# Reading a minibinder interface on a sialate O-acetylesterase domain protein

The target is a bacterial protein containing a sialate O-acetylesterase domain.

Target sequence: MTRRLSTTLLAALLAATSAFAEPAPKDMKLFLLIGQSNMAGRGKVEPQDQEVNPKIFMLTKDLKWVPAKDPLHFDKPVAGVGPGSQFAREISKADPTATIGLIPCAVGGTTLDQWKDDGALYKDAVKRAKEAMKNGKLAGILWHQGEADSAPDKVTSYADRFSSMIGSLRKDLQADKVPVLVGELGRFRPASKAFNDNLPAVVAKVPLCGLVKSDDLMDKGDKLHFDAASARKFGQSYAAEYLKLAKP

The starting minibinder has 66 residues: MKVKVKPSFEGPDIEIFEFFKNGKKIYKFEFKNADDVSVKDVLSFAKKFVSEKDLDKVYEQVLIAF

Here is the predicted structure of the unmutated complex.
């Protein structure tokens, strides 16, 4: 009698592991998260940031859907709390029947020029968004970037460079009607002022684009990165602006 | 005598710190994203060729990469 029991047991173990895999979520409202370190998140993860909402998912580096919890991003070992998680919690409150998918694509230290449509960051974000769109519909694009573009010549050219990148992104994702949310840089940073003063002009150049204010937000002690509480507050503000723009 | 650092990104997993003195690139550090590299680690490398005074000038420029 040959050891057919080992083959049957292996098949049963494979079937059992497959039976534990959850099907990928369907019909999601998808939100693309792009920019640099303050979109990726650098706030210290706290117990509340580990609470799972069964309606909120994130796309992993390996293109798998898992329940969302901080850190959402995987750009650096220091990834922590950013605005994306609280944004999603606010959307879930506003539409309790929705399943929400977050698409983390932000990378710390990156410039707007590195986000041009011929660059690796842009191409990776398009690839990840297209993969995500197999399981839902793109509902919003959240941008936070500019610490790396706060020099005067970068501020002066920002509106044209940003408008060009978003125009390409909307074309590549068939997303002309998808709201774009642009957040201010932290006001605790002196170089943010000139950048932020230009943001109304940046937003005005992009159709269906909203400005998210950074009033009263605090850094984590380094004068650059938002603390966890401020990142969550920023997420609330992103959601409020999204909901204004998303109304028919 | 200006010392500048330009943190940069070359693909999803590669971080680069280029150091310039008077407009000339003097050093390049390249890290894979899997490396556990901190602001302190990058500044420690910079101490080998940047005076303590100039490290303060480049602190924010290094921090932006994180």
């Amino acid at each position: 009698m040959t050891r057919r029991l080992s083959t049957t047991l292996l098949a049963a173990l494979l079937a059992a592991t497959s039976a534990f895999a959850e099907p990928a979520p369907k019909d999601m409202k998808l939100f693309l998260l792009i920019g640099q370190s303050n979109m990726a998140g650098r706030g210290k993860v706290e117990p509340q940031d580990q609470e799972v909402n069964p309606k909120i998912f994130m796309l992993t580096k390996d293109l798998k859907w898992v329940p969302a919890k901080d850190p959402l991003h995987f750009d650096k070992p220091v990834a922590g709390v950013g605005p994306g998680s609280q944004f999603a919690r606010e959307i879930s409150k506003a539409d309790p029947t929705a399943t929400i998918g977050l698409i983390p694509c932000a990378v710390g230290g990156t410039t707007l020029d590195q986000w041009k449509d011929d660059g690796a960051l842009y191409k990776d974000a398009v690839k990840r968004a297209k993969e995500a769109m197999k399981n839902g519909k793109l509902a919003g694009i959240l941008w936070h970037q500019g610490e790396a573009d706060s020099a005067p010549d970068k501020v002066t050219s920002y509106a044209d460079r940003f408008s060009s990148m978003i125009g390409s992104l909307r074309k590549d994702l068939q997303a002309d009607k998808v709201p774009v949310l642009v957040g201010e840089l932290g006001r605790f940073r002196p170089a943010s002022k000139a950048f932020n003063d230009n943001l109304p002009a940046v937003v005005a150049k992009v159709p269906l684009c909203g400005l998210v204010k950074s009033d009263d937000l605090m850094d984590k002690g380094d004068k650059l990165h938002f603390d966890a509480a401020s990142a969550r507050k920023f997420g609330q503000s992103y959601a409020a602006e999204y909901l204004k723009l998303a109304k028919p | 005598m200006k010392v500048k650092v330009k943190p940069s990104f070359e693909g999803p997993d590669i971080e680069i710190f280029e150091f310039f003195k008077n407009g000339k690139k003097i050093y390049k550090f390249e890290f894979k994203n899997a490396d556990d590299v901190s602001v302190k680690d990058v500044l420690s490398f910079a101490k080998k060729f940047v005076s303590e005074k100039d490290l303060d000038k480049v602190y924010e420029q290094v921090l932006i990469a994180f």

The site on the target consists mostly of loops, mixing charged residues such as Arg42, Asp75, Lys76 and Arg189 with nonpolar ones such as Val107, Ala148 and Leu224. All structures and outcomes here are computed predictions, not laboratory measurements.

Every substitution is in the binder, and each mutant is compared with the baseline, the best design so far.

## Asp35Glu

Q: What does lengthening an acidic loop residue with Asp35Glu do?

A: The mutant is about as good a predicted binder as the baseline. Aspartate only grazes target Pro77, while the longer glutamate rests against it, apparently to little effect. The starting design remains the baseline.

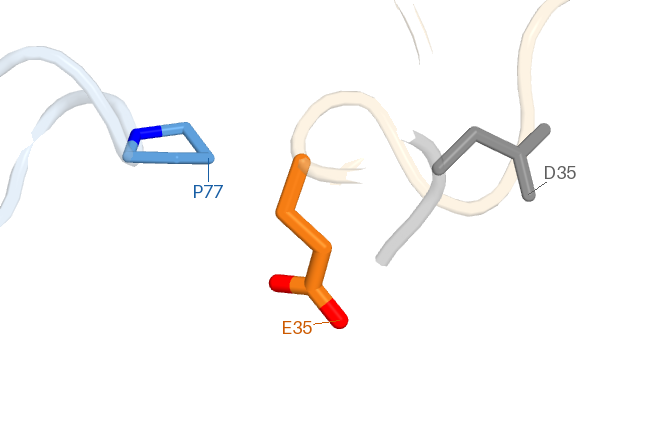
Asp35Glu beside target Pro77, with the old binder laid onto the new pose, the old side chain gray, the new one orange and the target residue blue. Here and below, any dashes link polar atoms that lie close in one sampled model; the text goes by what most predictions agree on, which may be fewer bonds.

## Glu15Met, Ile64Val and Ala65Thr

Q: How does Glu15Met in the second strand fare alongside Ile64Val and Ala65Thr in the second helix?

A: They make a far poorer predicted binder and are dropped. In the baseline, Glu15 forms a salt bridge with target Lys76, the Ala65 backbone hydrogen-bonds to that lysine, and Ile64 sits against target Ala148 and Leu224. The mutant cannot be placed reliably, so lost charge pairing, reduced packing and crowding are all possible causes.

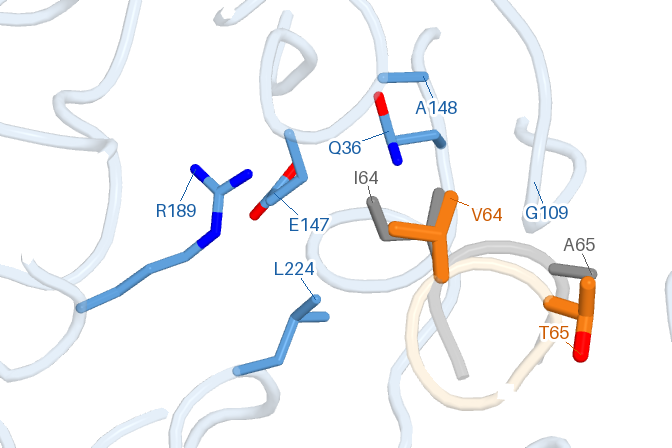
Ile64Val and Ala65Thr near target Gly109, Ala148 and Leu224.

## Ala65Glu

Q: What happens when Ala65Glu puts an acid near the binder's C-terminus?

A: The result is a poorer predicted binder, so the baseline stands. Alanine meets target Lys76 through its backbone, while the glutamate mutant has no dependable docked arrangement. There may be little room for a larger side chain.

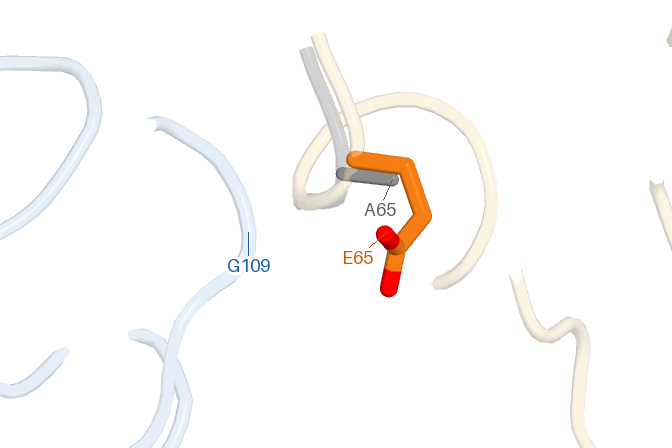
Ala65Glu beside target Gly109.

## Glu15Gln, Asn33Arg, Asp35Glu and Ala65Gly

Q: What comes of combining Glu15Gln, Asn33Arg, Asp35Glu and Ala65Gly?

A: This mutant is a better predicted binder and becomes the baseline. Gln15 replaces the salt bridge to target Lys76 with a hydrogen bond. Loop residue Arg33 keeps asparagine's hydrogen bond to the target Asp75 backbone and lays its longer side chain against target Lys76 and Val107. Glu35 brushes target Pro77, and Gly65 retains the backbone bond to Lys76. No single substitution can take the credit.

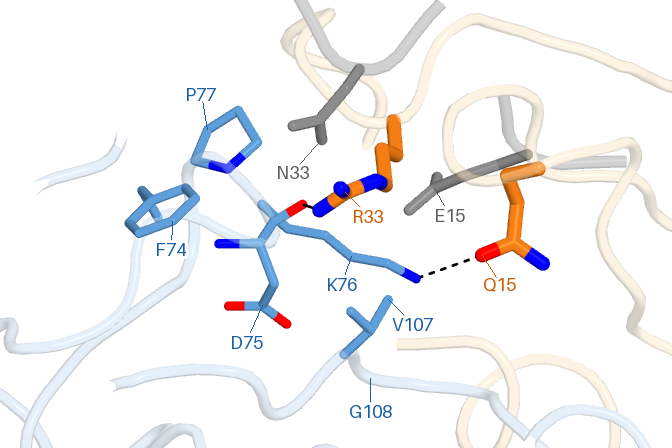
Asn33Arg and Glu15Gln near target Asp75, Lys76 and Val107.

## Pro7Ser

Q: How does the first strand respond to Pro7Ser?

A: Serine gives a better predicted binder and is carried forward. Proline has no lasting target contact, and serine only skims target Gly109 and Gln114, which explains little. Restoring the backbone NH that proline lacks may suit the strand.

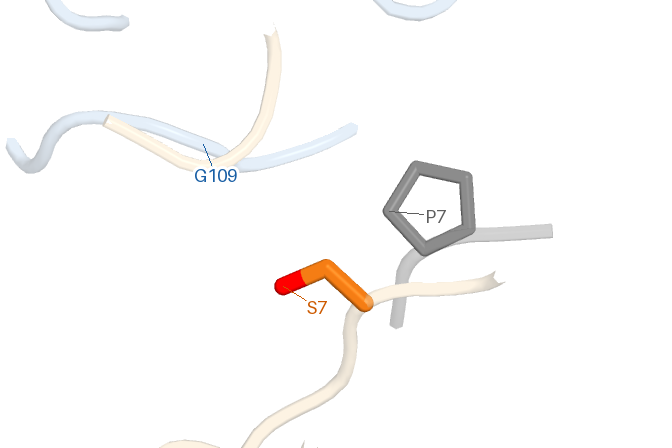
Pro7Ser near target Gly109.

## Pro12Ile

Q: What does Pro12Ile do in the loop after that strand?

A: The mutant is a better predicted binder, and Ile12 joins the baseline. Proline lies against target Ala120, whereas isoleucine reaches Leu121 and Asp124 on a target helix. Its branched hydrocarbon side chain plausibly covers the leucine more effectively.

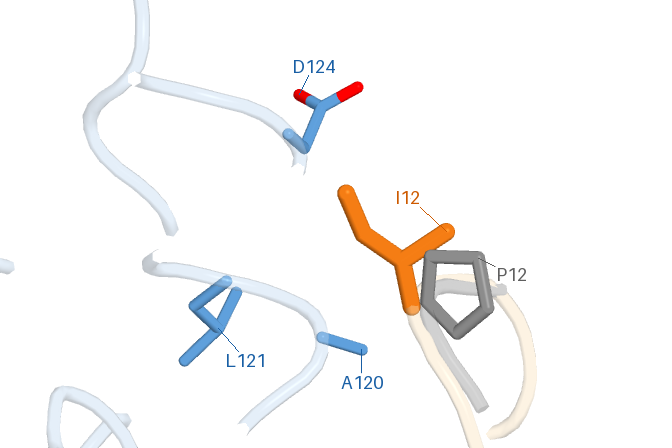
Pro12Ile with target Ala120, Leu121 and Asp124.

## Asn22Asp

Q: Does adding a negative charge to a loop with Asn22Asp matter?

A: As a predicted binder, the mutant is essentially unchanged, and the baseline keeps Asn22. Neither side chain makes persistent contact with the target, which probably explains the indifference.

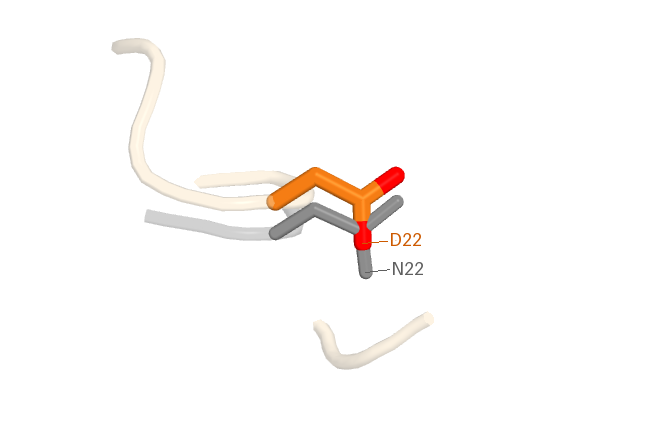
Asn22Asp, with no target residue close enough to draw.

## Ser7Tyr, Phe31Trp, Asp36Ile and Phe66Trp

Q: What is the effect of the larger side chains in Ser7Tyr, Phe31Trp, Asp36Ile and Phe66Trp?

A: A much poorer predicted binder results, and none is kept. Tyr7 gains a hydrogen bond to target Lys76, and Ile36 settles against target Pro77, but Trp31 loses a faint contact with Lys76. Terminal Trp66 keeps its backbone bond to target Arg42 while shifting from Lys76 to target Val78. The added bulk may disturb the fit despite the new contacts.

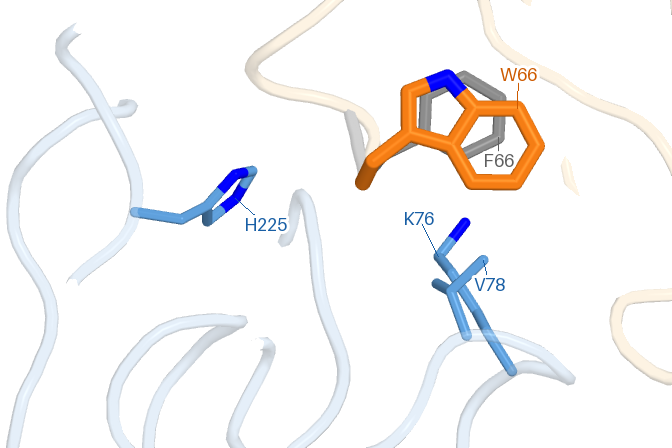
Phe66Trp with target Lys76, Val78 and His225.

## Asp36Lys, Glu60Gln and Phe66Arg

Q: How does a shift toward positive charge through Asp36Lys, Glu60Gln and Phe66Arg play out?

A: The mutant is a far poorer predicted binder and is set aside. In the baseline, Asp36 grazes target Pro77, Glu60 pairs with target Arg189, and Phe66 leans on target Lys76. No trustworthy complex emerges for the mutant. Repulsion from the site's basic residues or loss of the aromatic ring could contribute.

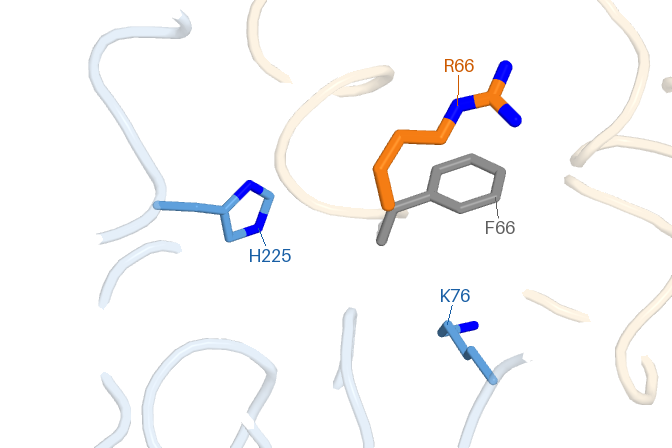
Phe66Arg near target Lys76 and His225.

## Ile64Asn

Q: What happens when Ile64Asn makes this helix position polar?

A: Asparagine yields a poorer predicted binder, so Ile64 stays. Isoleucine nestles against target Glu147, Ala148 and Leu224, while asparagine only brushes target Gly109 and Leu224. The salt bridge from binder Glu60 to target Arg189 also disappears. A small amide probably cannot replace the hydrophobic packing.

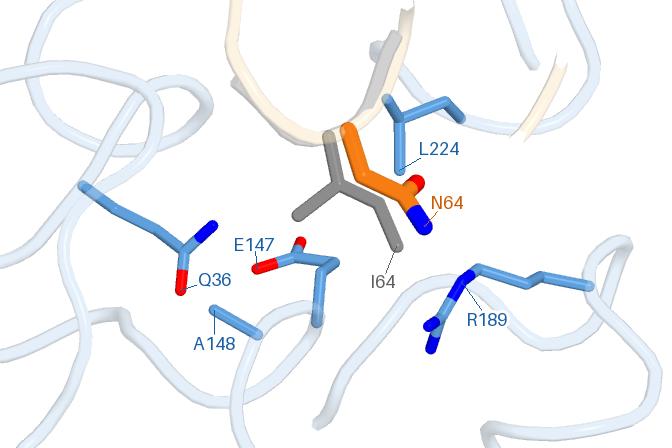
Ile64Asn among target Glu147, Ala148, Arg189 and Leu224.

## Tyr27Gly, Ala34Asp and Lys40Glu

Q: What follows from Tyr27Gly in the third strand, Ala34Asp in a loop and Lys40Glu in the first helix?

A: Together they make a better predicted binder, and all three enter the baseline. Alanine merely skims target Pro77, whereas Asp34 forms a salt bridge with target Lys61. Positions 27 and 40 have no steady target contact before or after, so the bridge is a plausible cause, though not an isolated one. Binder Glu60 loses its bridge to target Arg189, suggesting that this pairing is dispensable.

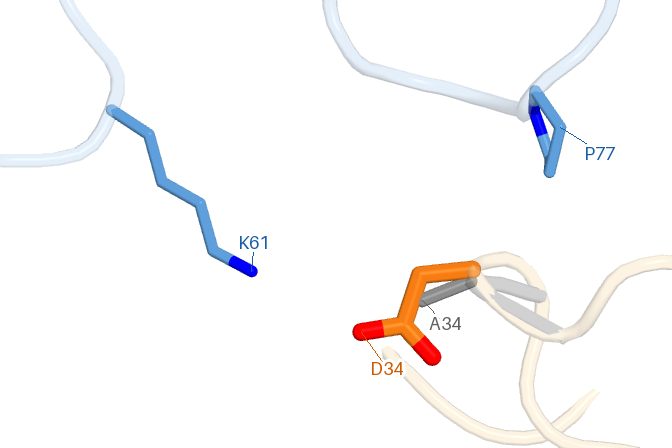
Ala34Asp with target Lys61 and Pro77.

## Phe9Val, Ile12Val, Arg33Leu and Leu63Tyr

Q: How does the design respond to Phe9Val, Ile12Val, Arg33Leu and Leu63Tyr?

A: It becomes a much poorer predicted binder, and the baseline holds. Val9 still meets target Val107 and Thr110, and Val12 still meets target Leu121 and Asp124, though both offer less hydrophobic surface. Leu33 loses the bond to target Asp75 and rests on Lys76. Tyr63 keeps target Asp222 and Leu224 but loses His225. These effects cannot be separated.

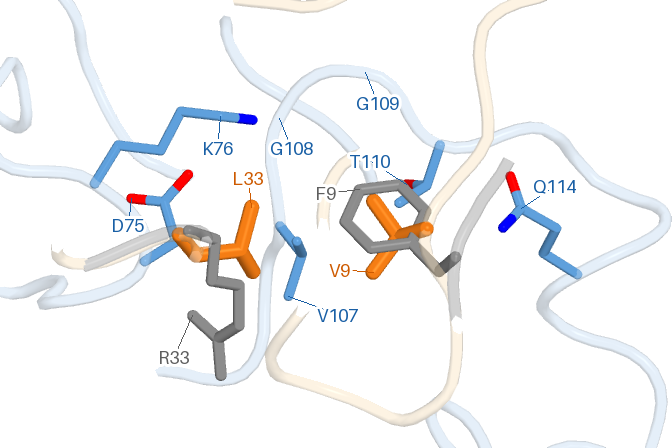
Phe9Val and Arg33Leu near target Asp75, Lys76, Val107 and Thr110.

## Phe66Leu

Q: What does Phe66Leu, an aromatic-to-aliphatic swap, do at the last residue?

A: With leucine the design is a poorer predicted binder, so Phe66 remains. The backbone bond to target Arg42 survives, but packing against target Lys76 is lost, and new contacts elsewhere with target Gln114 and Pro77 do not compensate. The flat phenyl ring seems well suited to lysine's hydrocarbon stem.

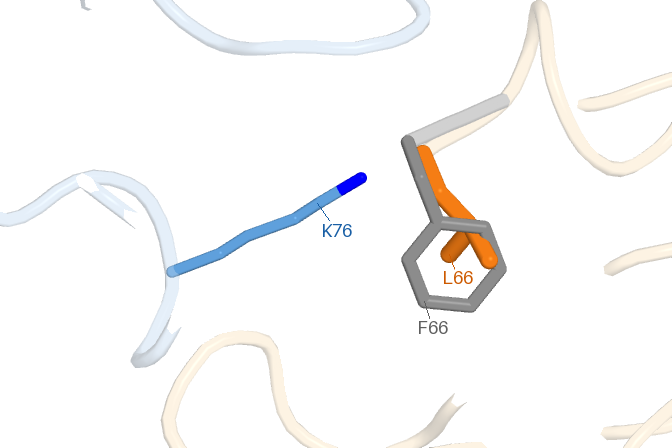
Phe66Leu beside target Lys76.

## Ile12Thr, Arg33Asn, Glu35Asp and Gln61Arg

Q: What happens when Ile12Thr and Gln61Arg accompany the reversions Arg33Asn and Glu35Asp?

A: This combination is a far poorer predicted binder and is discarded. Thr12 still touches target Leu121 and Asp124, while Asn33 hydrogen-bonds to target Lys76 instead of Asp75. Asp35 remains marginal, and Arg61 finds no steady partner. Binder Glu60 even regains target Arg189, so the contacts give no clear explanation, although threonine's hydroxyl may sit poorly against leucine.

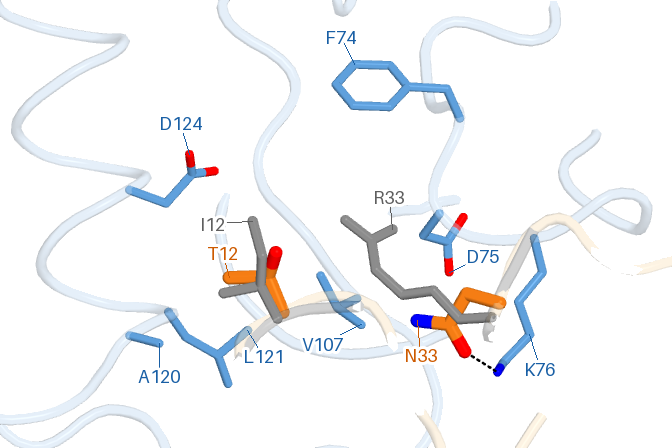
Arg33Asn and Ile12Thr with target Asp75, Lys76, Leu121 and Asp124.

## Ile64Tyr

Q: How does an aromatic ring fare in the second helix with Ile64Tyr?

A: Tyrosine makes a poorer predicted binder and is not adopted. It keeps target Leu224 and reaches target Glu147 and Arg189, but gives up Ala148. Asparagine also loses that alanine, suggesting that isoleucine's shape and hydrophobicity both matter.

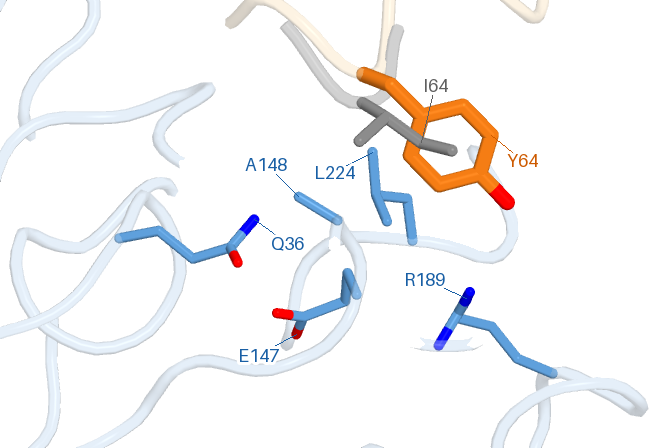
Ile64Tyr among target Glu147, Ala148, Arg189 and Leu224.

## Arg33Thr

Q: What does Arg33Thr do on its own?

A: The mutant is a comparable predicted binder, and the baseline retains Arg33. Threonine gives up the hydrogen bond to target Asp75 and the packing against Val107, only grazing target Asp75, Lys76 and Pro77. Either arginine contributes little, or a new backbone bond from binder Ser7 to target Gln114 offsets the loss.

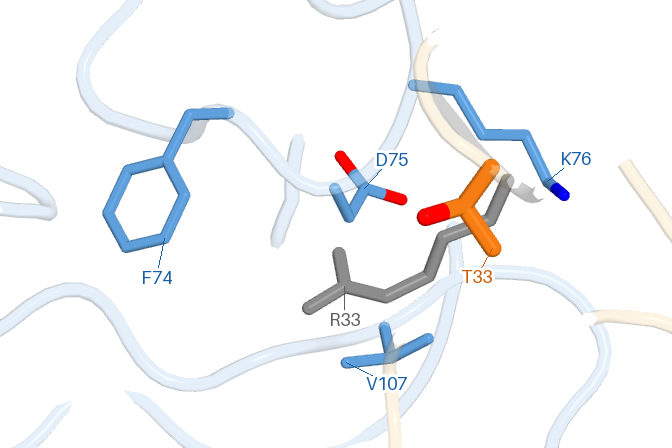
Arg33Thr near target Phe74, Asp75, Lys76 and Val107.

## Gly11Tyr, Ile12Asn, Tyr59Lys and Leu63Tyr

Q: Where do Gly11Tyr, Ile12Asn, Tyr59Lys and Leu63Tyr take the design?

A: They produce a much poorer predicted binder and are left behind. In the baseline, Gly11 and Tyr59 lightly touch target Ala120 and Asp222 respectively, while Ile12 and Leu63 lie against target Leu121 and Leu224. The mutant's placement is too uncertain to assign contacts. Disruption of those hydrophobic pairings is one reasonable inference.

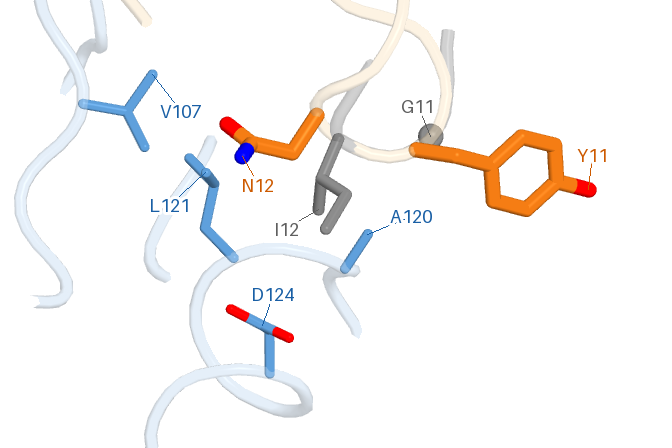
Ile12Asn and Gly11Tyr, with the mutant laid onto the earlier design's pose, near target Ala120, Leu121 and Asp124.

## What this target wants from a binder

The best design is the baseline established by Tyr27Gly, Ala34Asp and Lys40Glu, which also carries Pro7Ser, Pro12Ile, Glu15Gln, Asn33Arg, Asp35Glu and Ala65Gly. It is a far better predicted binder than the start, with a confidently modelled interface.

Final sequence: MKVKVKSSFEGIDIQIFEFFKNGKKIGKFEFKRDEDVSVEDVLSFAKKFVSEKDLDKVYEQVLIGF

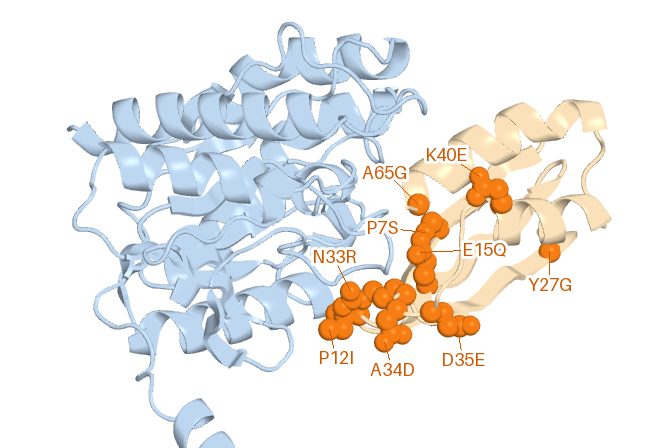
The whole final complex, with the target pale blue, the binder pale orange and side chains that differ from the start as orange spheres.

The predictions favor hydrophobic side chains of a particular shape. Single substitutions support binder Ile12 against target Leu121 and Asp124, Ile64 against target Ala148 and Leu224, and Phe66 against target Lys76, with its backbone bonded to Arg42. They also favor serine over proline at binder position 7. Phe9 on target Val107 and Thr110, and Leu63 on target Asp222, Leu224 and His225, complete the hydrophobic packing, though neither is tested alone.

Among polar contacts, the favored design offers an acid at position 34 to target Lys61 and a glutamine at 15 to target Lys76, both introduced in combinations. Binder Arg33 bonds to the target Asp75 backbone, but threonine serves about as well.

The predictions disfavor asparagine or tyrosine at binder position 64, glutamate at 65 and leucine at 66. With less certainty about the cause, they also disfavor combinations that make position 12 polar, put tyrosine at 63, or add substantial bulk or positive charge around target Lys76.